Engineer: The target is an Activator of Hsp90 ATPase homologue 1/2-like C-terminal domain-containing protein from Gammaproteobacteria.

Target sequence: MNNISHRIGIKADISRVFHALTTNQGLSQWWTRHTIGDASQGSILTFNFPDHGPSFKVVELIANKRVHWQHHGDMPEQWQGTSVIFELTQDEQQTWLHFYHKNWQQRCSFMSHCSMKWAIFMLSLKQFIETGCGRPFPDDIQIDHND

Starting minibinder: SSEDERRLAELARSMLAELEASGINSRELYRQTRDALEAVESGSLTESDAKSFYDILFEFAWGNYLQLSERIREIFRQLMSVVLRIIRAFRARQ

Predicted structure:
């Protein structure tokens, strides 16, 4: 299977990390300020950059353990059939977040681009939780993707 | 609709002009915008063409947005909107 995956340590309680992933207020602080919809299980979230963007159905929330979004809607085409998954564990020093964007139909340059942007937004999440200030779109670290 | 296709052509021409003035006419955004313009002007724009163009626009928004001038960003936003409407119109015909 073609998957993007990242692993990051966040120096905070697991419940703080889960909350940042499962509320509009949290999501808007690290991913995009233009977060629309309800983050509860069964609902649709839309993330705009800035006026249009991908939607996800929140298909599973397991408290302090797992967040599963299924791509919803028709664009971007290369995200069709994919899922975004956050898995959380906690040890004595920190919360571990394993991030996945799973089930890509094929590897492509867009997938590589998305892998970089996901890593940047995971760092934004870490910064938000640890300092109170993330770097959500449009303030995210930019990449020079000059293909 | 033919109105959306006329709007796409207008916006694509504006985008190409701004990208040329900025010296970035060798990039994928420029090439895809040119190809979309040629397809819509010849009446040959396919659903696949429109989807590919939208994905490039999203890729740029999701990686390069602040590097775009304010003028290019405004054209960009309108392009994403009109291309999405065209894609949805293709789907409605199926």
């Amino acid at each position: 299977m073609n998957n993007i995956s990242h692993r990051i340590g966040i120096k905070a309680d697991i419940s703080r990390v889960f909350h940042a992933l499962t509320t509009n207020q949290g999501l808007s602080q690290w991913w995009t300020r233009h977060t629309i919809g309800d983050a509860s299980q069964g609902s649709i979230l839309t993330f705009n950059f800035p006026d249009h963007g991908p939607s996800f159905k929140v298909v599973e929330l397991i408290a302090n353990k797992r967040v599963h979004w299924q791509h919803h809607g028709d664009m971007p085409e290369q995200w069709q059939g994919t899922s975004v998954i956050f898995e959380l564990t906690q040890d004595e020093q920190q919360t571990w977040l394993h991030f996945y964007h799973k089930n890509w139909q094929q590897r492509c340059s867009f997938m590589s681009h998305c892998s970089m942007k996901w890593a940047i937004f995971m760092l934004s999440l870490k910064q938000f939780i640890e300092t109170g200030c993330g770097r959500p779109f449009p303030d995210d670290i930019q990449i020079d993707h000059n293909d | 609709s033919s109105e959306d296709e006329r709007r796409l052509a207008e916006l694509a021409r504006s985008m190409l002009a701004e990208l040329e003035a900025s010296g970035i006419n060798s990039r994928e955004l420029y090439r895809q915008t040119r190809d979309a313009l040629e397809a819509v002007e010849s009446g040959s724009l396919t659903e696949s063409d429109a989807k590919s163009f939208y994905d490039i626009l999203f890729e740029f928004a999701w990686g390069n947005y602040l590097q775009l001038s304010e003028r290019i960003r405004e054209i960009f936003r309108q392009l994403m909107s009109v291309v999405l409407r065209i894609i949805r119109a293709f789907r409605a015909r199926q």

Analyst: All the structures and binding outcomes here come from computation, not from measurement.

Engineer: What happens when the binder takes Phe58 to Tyr in helix 3, along with Asn64 to Glu in the following loop?

Analyst: The pair is predicted to be severely damaging. Phe58 had nestled among the target's Phe49, Pro54, Pro76, Trp79 and Phe110, while Asn64 only grazed the surface. A hydroxyl may suit that greasy pocket poorly, or glutamate may be repelled by the target's Asp144. The variant yields no reliable pose, and neither mutation can be singled out.

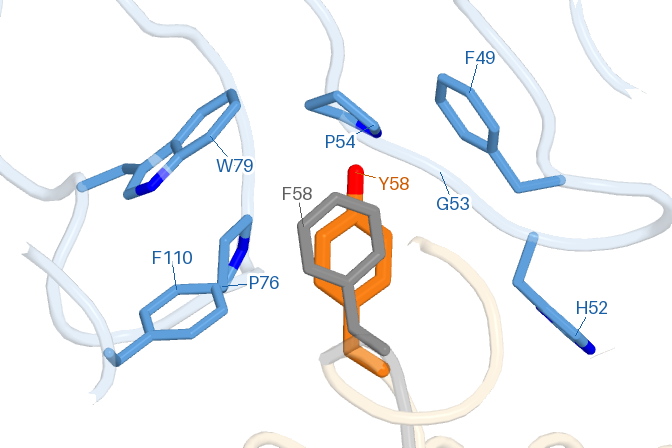
Phe58 to Tyr near the target's Phe49, Pro54, Pro76, Trp79 and Phe110, with the old side chain gray, the new one orange and target residues blue. Throughout, dashed lines are the polar contacts of just the one model drawn; a bond that most other predictions lack is treated as absent in the text.

Engineer: And Ala61 to Leu, in helix 3?

Analyst: It underperforms in silico. Alanine rested against the target's Phe49, whereas leucine merely brushes Phe49 and Pro50. The binder's Trp62 also loses the target's Trp31 and Trp118, and its Gly63 loses a backbone hydrogen bond. The extra bulk probably nudges the loop out of place.

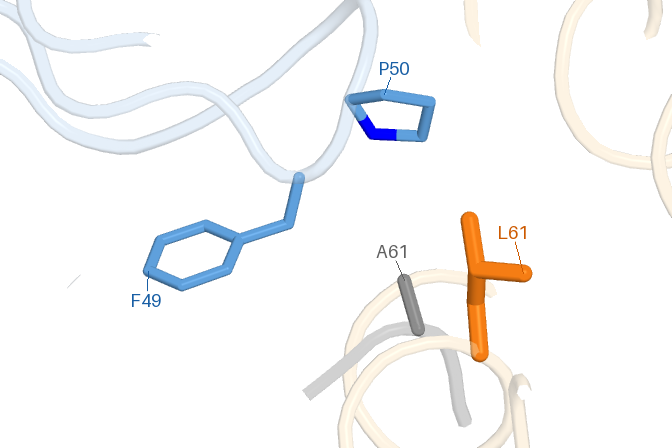
Ala61 to Leu beside the target's Phe49 and Pro50.

Engineer: What about Met80 to Phe, in helix 4?

Analyst: The modelled interaction gets much stronger, making this the best design so far. Both side chains lie against the target's His52, but a rigid aromatic ring may fit the histidine better than flexible methionine does. Elsewhere, the binder's Lys51 gains a salt bridge to the target's Asp74, while some contacts with the target's Glu77 go. These shifts don't fully explain so large a gain.

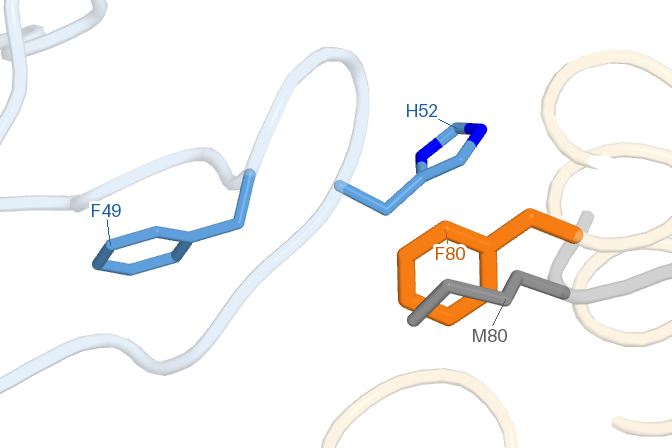
Met80 to Phe with the target's Phe49 and His52.

Engineer: Keeping Phe80, how does Trp62 to Met fare in the loop?

Analyst: It is predicted to be very harmful. Tryptophan filled a pocket lined by the target's Trp31, Phe49, Trp79, Cys114, Lys117, Trp118 and Phe121. Methionine holds on to just Phe49 and Lys117, presumably because a slim chain cannot replace a broad ring there.

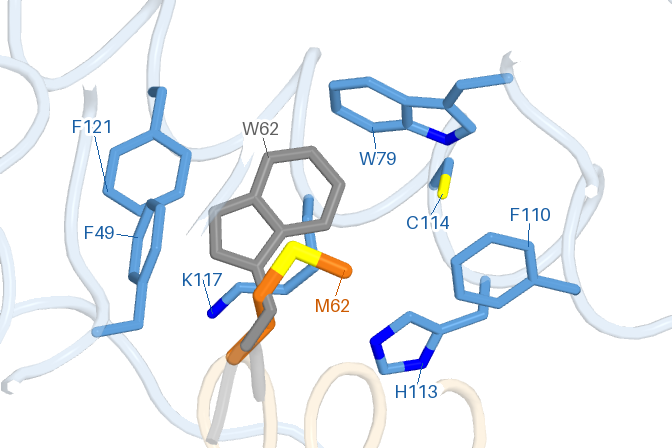
Trp62 to Met among target residues including Phe49, Trp79, Lys117 and Phe121.

Engineer: Suppose we combine Phe58 to Val with Leu66 to Tyr in the loop.

Analyst: The modelled interaction gets far weaker, with no trustworthy pose to inspect. Valine is probably too short to fill Phe58's hydrophobic pocket. However, Leu66 both touched the target's Gln142 and bonded to it through the backbone, so a larger residue there could also be responsible.

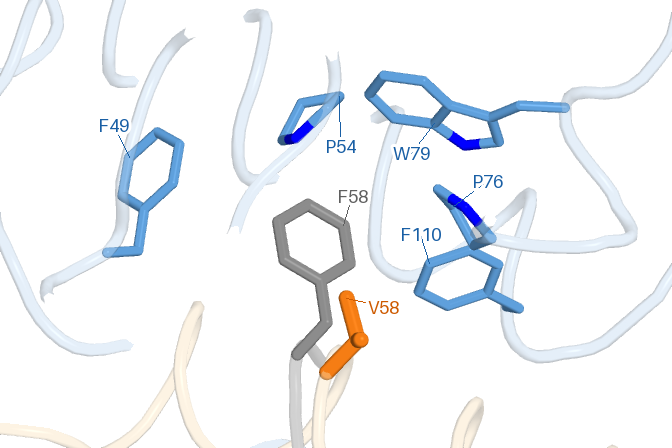
Phe58 to Val with the target's Phe49, Pro54, Pro76, Trp79 and Phe110.

Engineer: What does Trp62 to Tyr do?

Analyst: It outperforms the best design so far in silico and replaces it. Tyrosine gives up the target's Trp79, Cys114 and Trp118, but still sits against Trp31, Phe49, Lys117 and Phe121, and it adds a hydrogen bond to Trp31. An aromatic ring with a well-placed polar tip seems to matter more than sheer size.

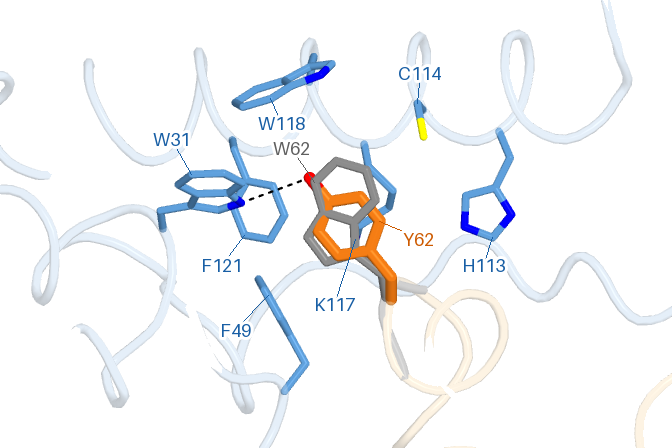
Trp62 to Tyr among target residues including Trp31, Phe49, Lys117 and Phe121.

Engineer: With Tyr62 in place, what about Glu28 to Lys in helix 2 and Tyr54 to Arg in helix 3?

Analyst: Together they are predicted to be advantageous, and both join the best design so far. Glu28 hardly reached the target's Asp147, whereas lysine forms a salt bridge and a backbone hydrogen bond with it. Tyr54 lay against the target's His52 and Met75. Arginine keeps Met75 and engages Asp74 through a salt bridge and a hydrogen bond to its backbone. Each puts positive charge beside an acid, a plausible benefit, though the credit can't be divided.

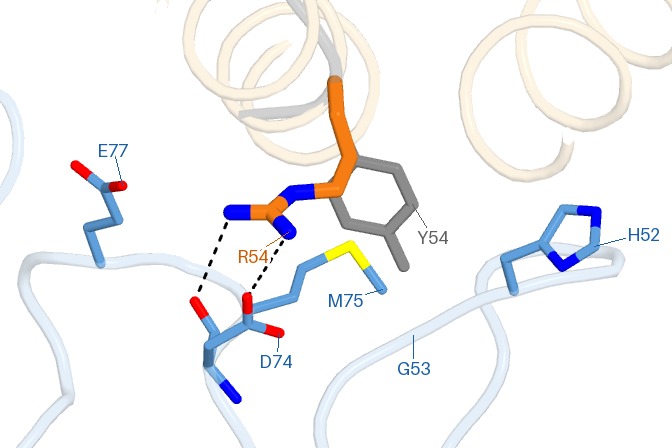
Tyr54 to Arg near the target's His52, Asp74, Met75 and Glu77.

Engineer: How about Gln67 to Ile, in the loop?

Analyst: It is predicted to be tolerated but brings no gain, so glutamine stays. Gln67 hydrogen-bonded to the target's Asp144 and Asn146, which isoleucine's side chain cannot do. The salt bridge from the binder's Lys28 disappears too. The contacts don't explain why these losses cost so little.

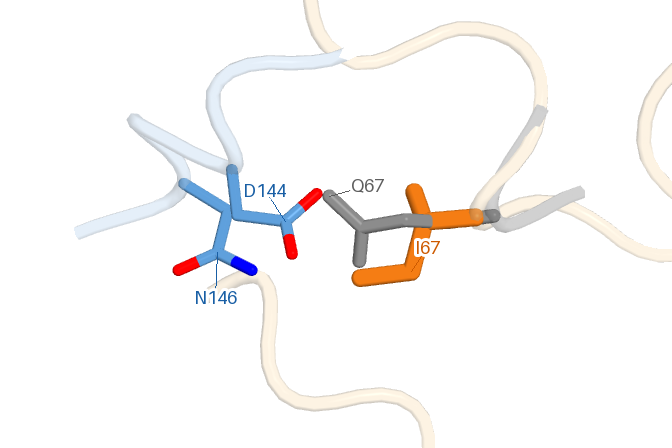
Gln67 to Ile beside the target's Asp144 and Asn146.

Engineer: And Arg54 to Glu together with Tyr62 to Trp?

Analyst: That variant underperforms in silico. Glutamate still touches the target's Met75 but loses Asp74, whose charge it now shares. Tryptophan recovers its wider pocket contacts but lacks the hydrogen bond to the target's Trp31. Tyrosine already beat tryptophan in a direct comparison, so the charge reversal need not account for the whole decline.

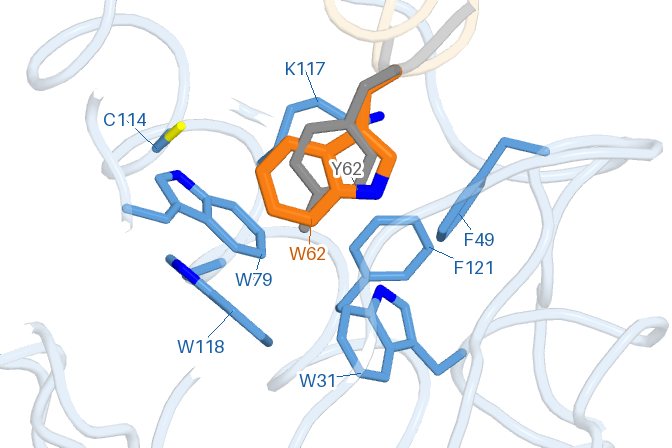
Tyr62 to Trp among target residues including Trp31, Phe49, Trp79 and Trp118.

Engineer: What comes of Asn25 to Thr, in the loop before helix 2?

Analyst: The modelled interaction is essentially unchanged, and the mutation isn't kept. Asparagine only skimmed the target's Asn146, while threonine hydrogen-bonds to it. A bond at the rim may do little more than replace one with water.

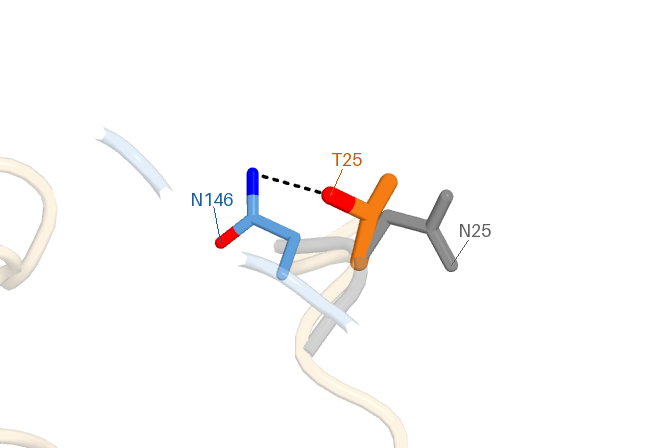
Asn25 to Thr next to the target's Asn146.

Engineer: What about Tyr62 to Glu?

Analyst: It is predicted to be highly damaging. Glutamate contacts only the target's Lys117, abandoning Trp31, Phe49 and Phe121. Even with that lysine nearby, a carboxylate seems a poor substitute for a ring in such aromatic surroundings.

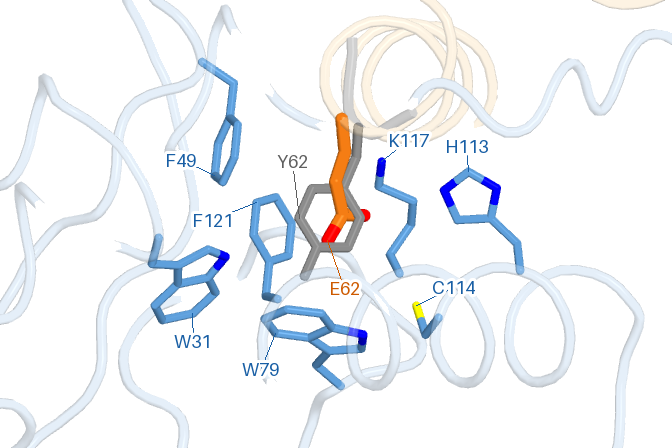
Tyr62 to Glu among target residues including Trp31, Phe49, Lys117 and Phe121.

Engineer: And Tyr62 to Arg, paired with Asn64 to Ala?

Analyst: The modelled interaction gets much weaker. Arginine reaches the target's Phe49, Trp79 and Lys117 but misses Trp31 and Phe121. In the best design so far, Asn64 hydrogen-bonds to the target's Gln142, Asp144 and His145, and alanine keeps none of those bonds. Losing the ring fits the earlier pattern at 62, but either mutation could contribute.

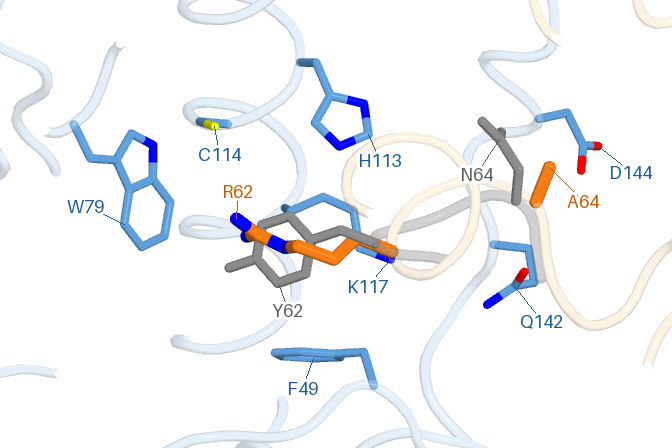
Tyr62 to Arg and Asn64 to Ala near the target's Phe49, Trp79, Lys117, Gln142 and Asp144.

Engineer: How does Arg54 to Asn do alongside Tyr65 to Asn in the loop?

Analyst: This combination is predicted to be harmful. Short, neutral Asn54 keeps the target's Met75 but lets go of Asp74. Tyr65 covered the target's Pro50 and Phe137, whereas Asn65 touches only Gln142. A salt bridge and a hydrophobic patch go together, so their separate costs are unknown.

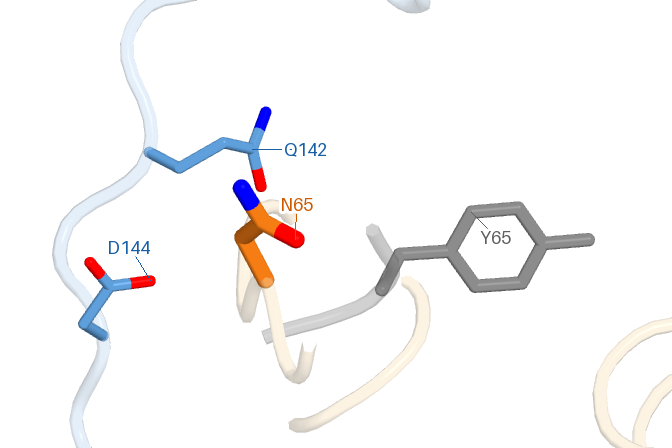
Tyr65 to Asn near the target's Gln142 and Asp144, with the old binder laid onto the new pose.

Engineer: What about Asn25 to Ser?

Analyst: It is predicted to be harmless, though no improvement, so asparagine stays. Both residues make only glancing contact with the target's Asn146. Together with the threonine result, this suggests the position is indifferent among small polar side chains.

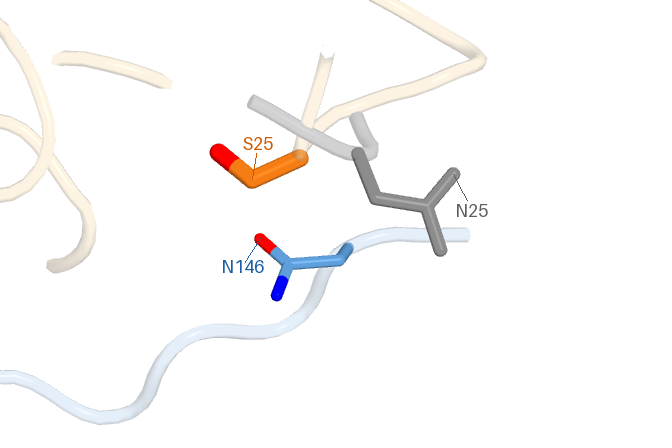
Asn25 to Ser next to the target's Asn146.

Engineer: And Ala61 to Tyr?

Analyst: It underperforms in silico. Tyrosine keeps the target's Phe49 and adds Pro50, but the binder's Tyr65 loses its own contact with Pro50. The binder's Gly63 drops a backbone hydrogen bond, and its Lys28 drops the salt bridge. As with leucine, bulk here appears to disturb the neighboring loop.

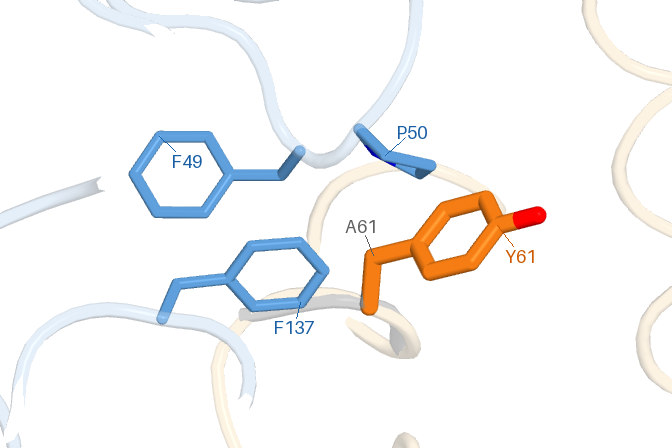
Ala61 to Tyr with the target's Phe49, Pro50 and Phe137.

Engineer: Which design comes out best overall?

Analyst: The one carrying Glu28 to Lys, Tyr54 to Arg, Trp62 to Tyr and Met80 to Phe. It far outperforms the starting design in silico, and its interface is predicted with confidence.

Final minibinder: SSEDERRLAELARSMLAELEASGINSRKLYRQTRDALEAVESGSLTESDAKSFRDILFEFAYGNYLQLSERIREIFRQLFSVVLRIIRAFRARQ

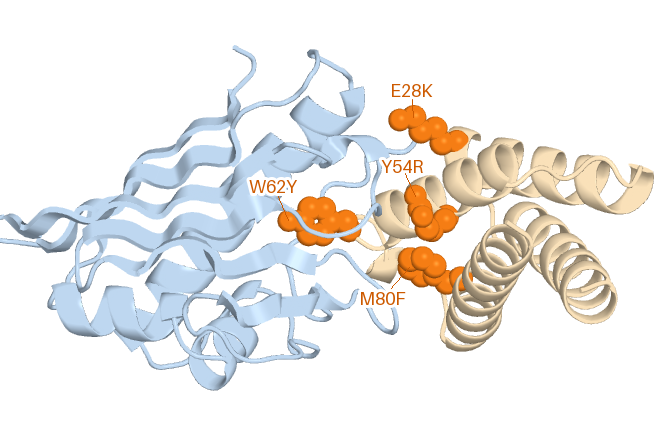
The whole final complex, with the target pale blue, the binder pale orange and the side chains that differ from the start as orange spheres.

Engineer: So what does this target want from a binder?

Analyst: The predictions favor aromatic side chains at the center. The clearest cases are tyrosine at binder position 62, bonded to the target's Trp31, and phenylalanine at 80, against the target's His52. The binder's Phe58 and Tyr65 cover further hydrophobic surface and look worth keeping, although they were changed only in paired mutations.

Around that core, the predictions favor positive residues at 28 and 54, taken as a pair, facing the target's Asp147 and Asp74. They also favor a small side chain at 61, which seems to let the binder's loop at 63 to 66 hydrogen-bond along the target's Gln142 to His145. Positions 25 and 67 accept the substitutions tried. The things to avoid are bulk at 61, a nonaromatic side chain at 62 and, more tentatively, giving up the positive charge at 54.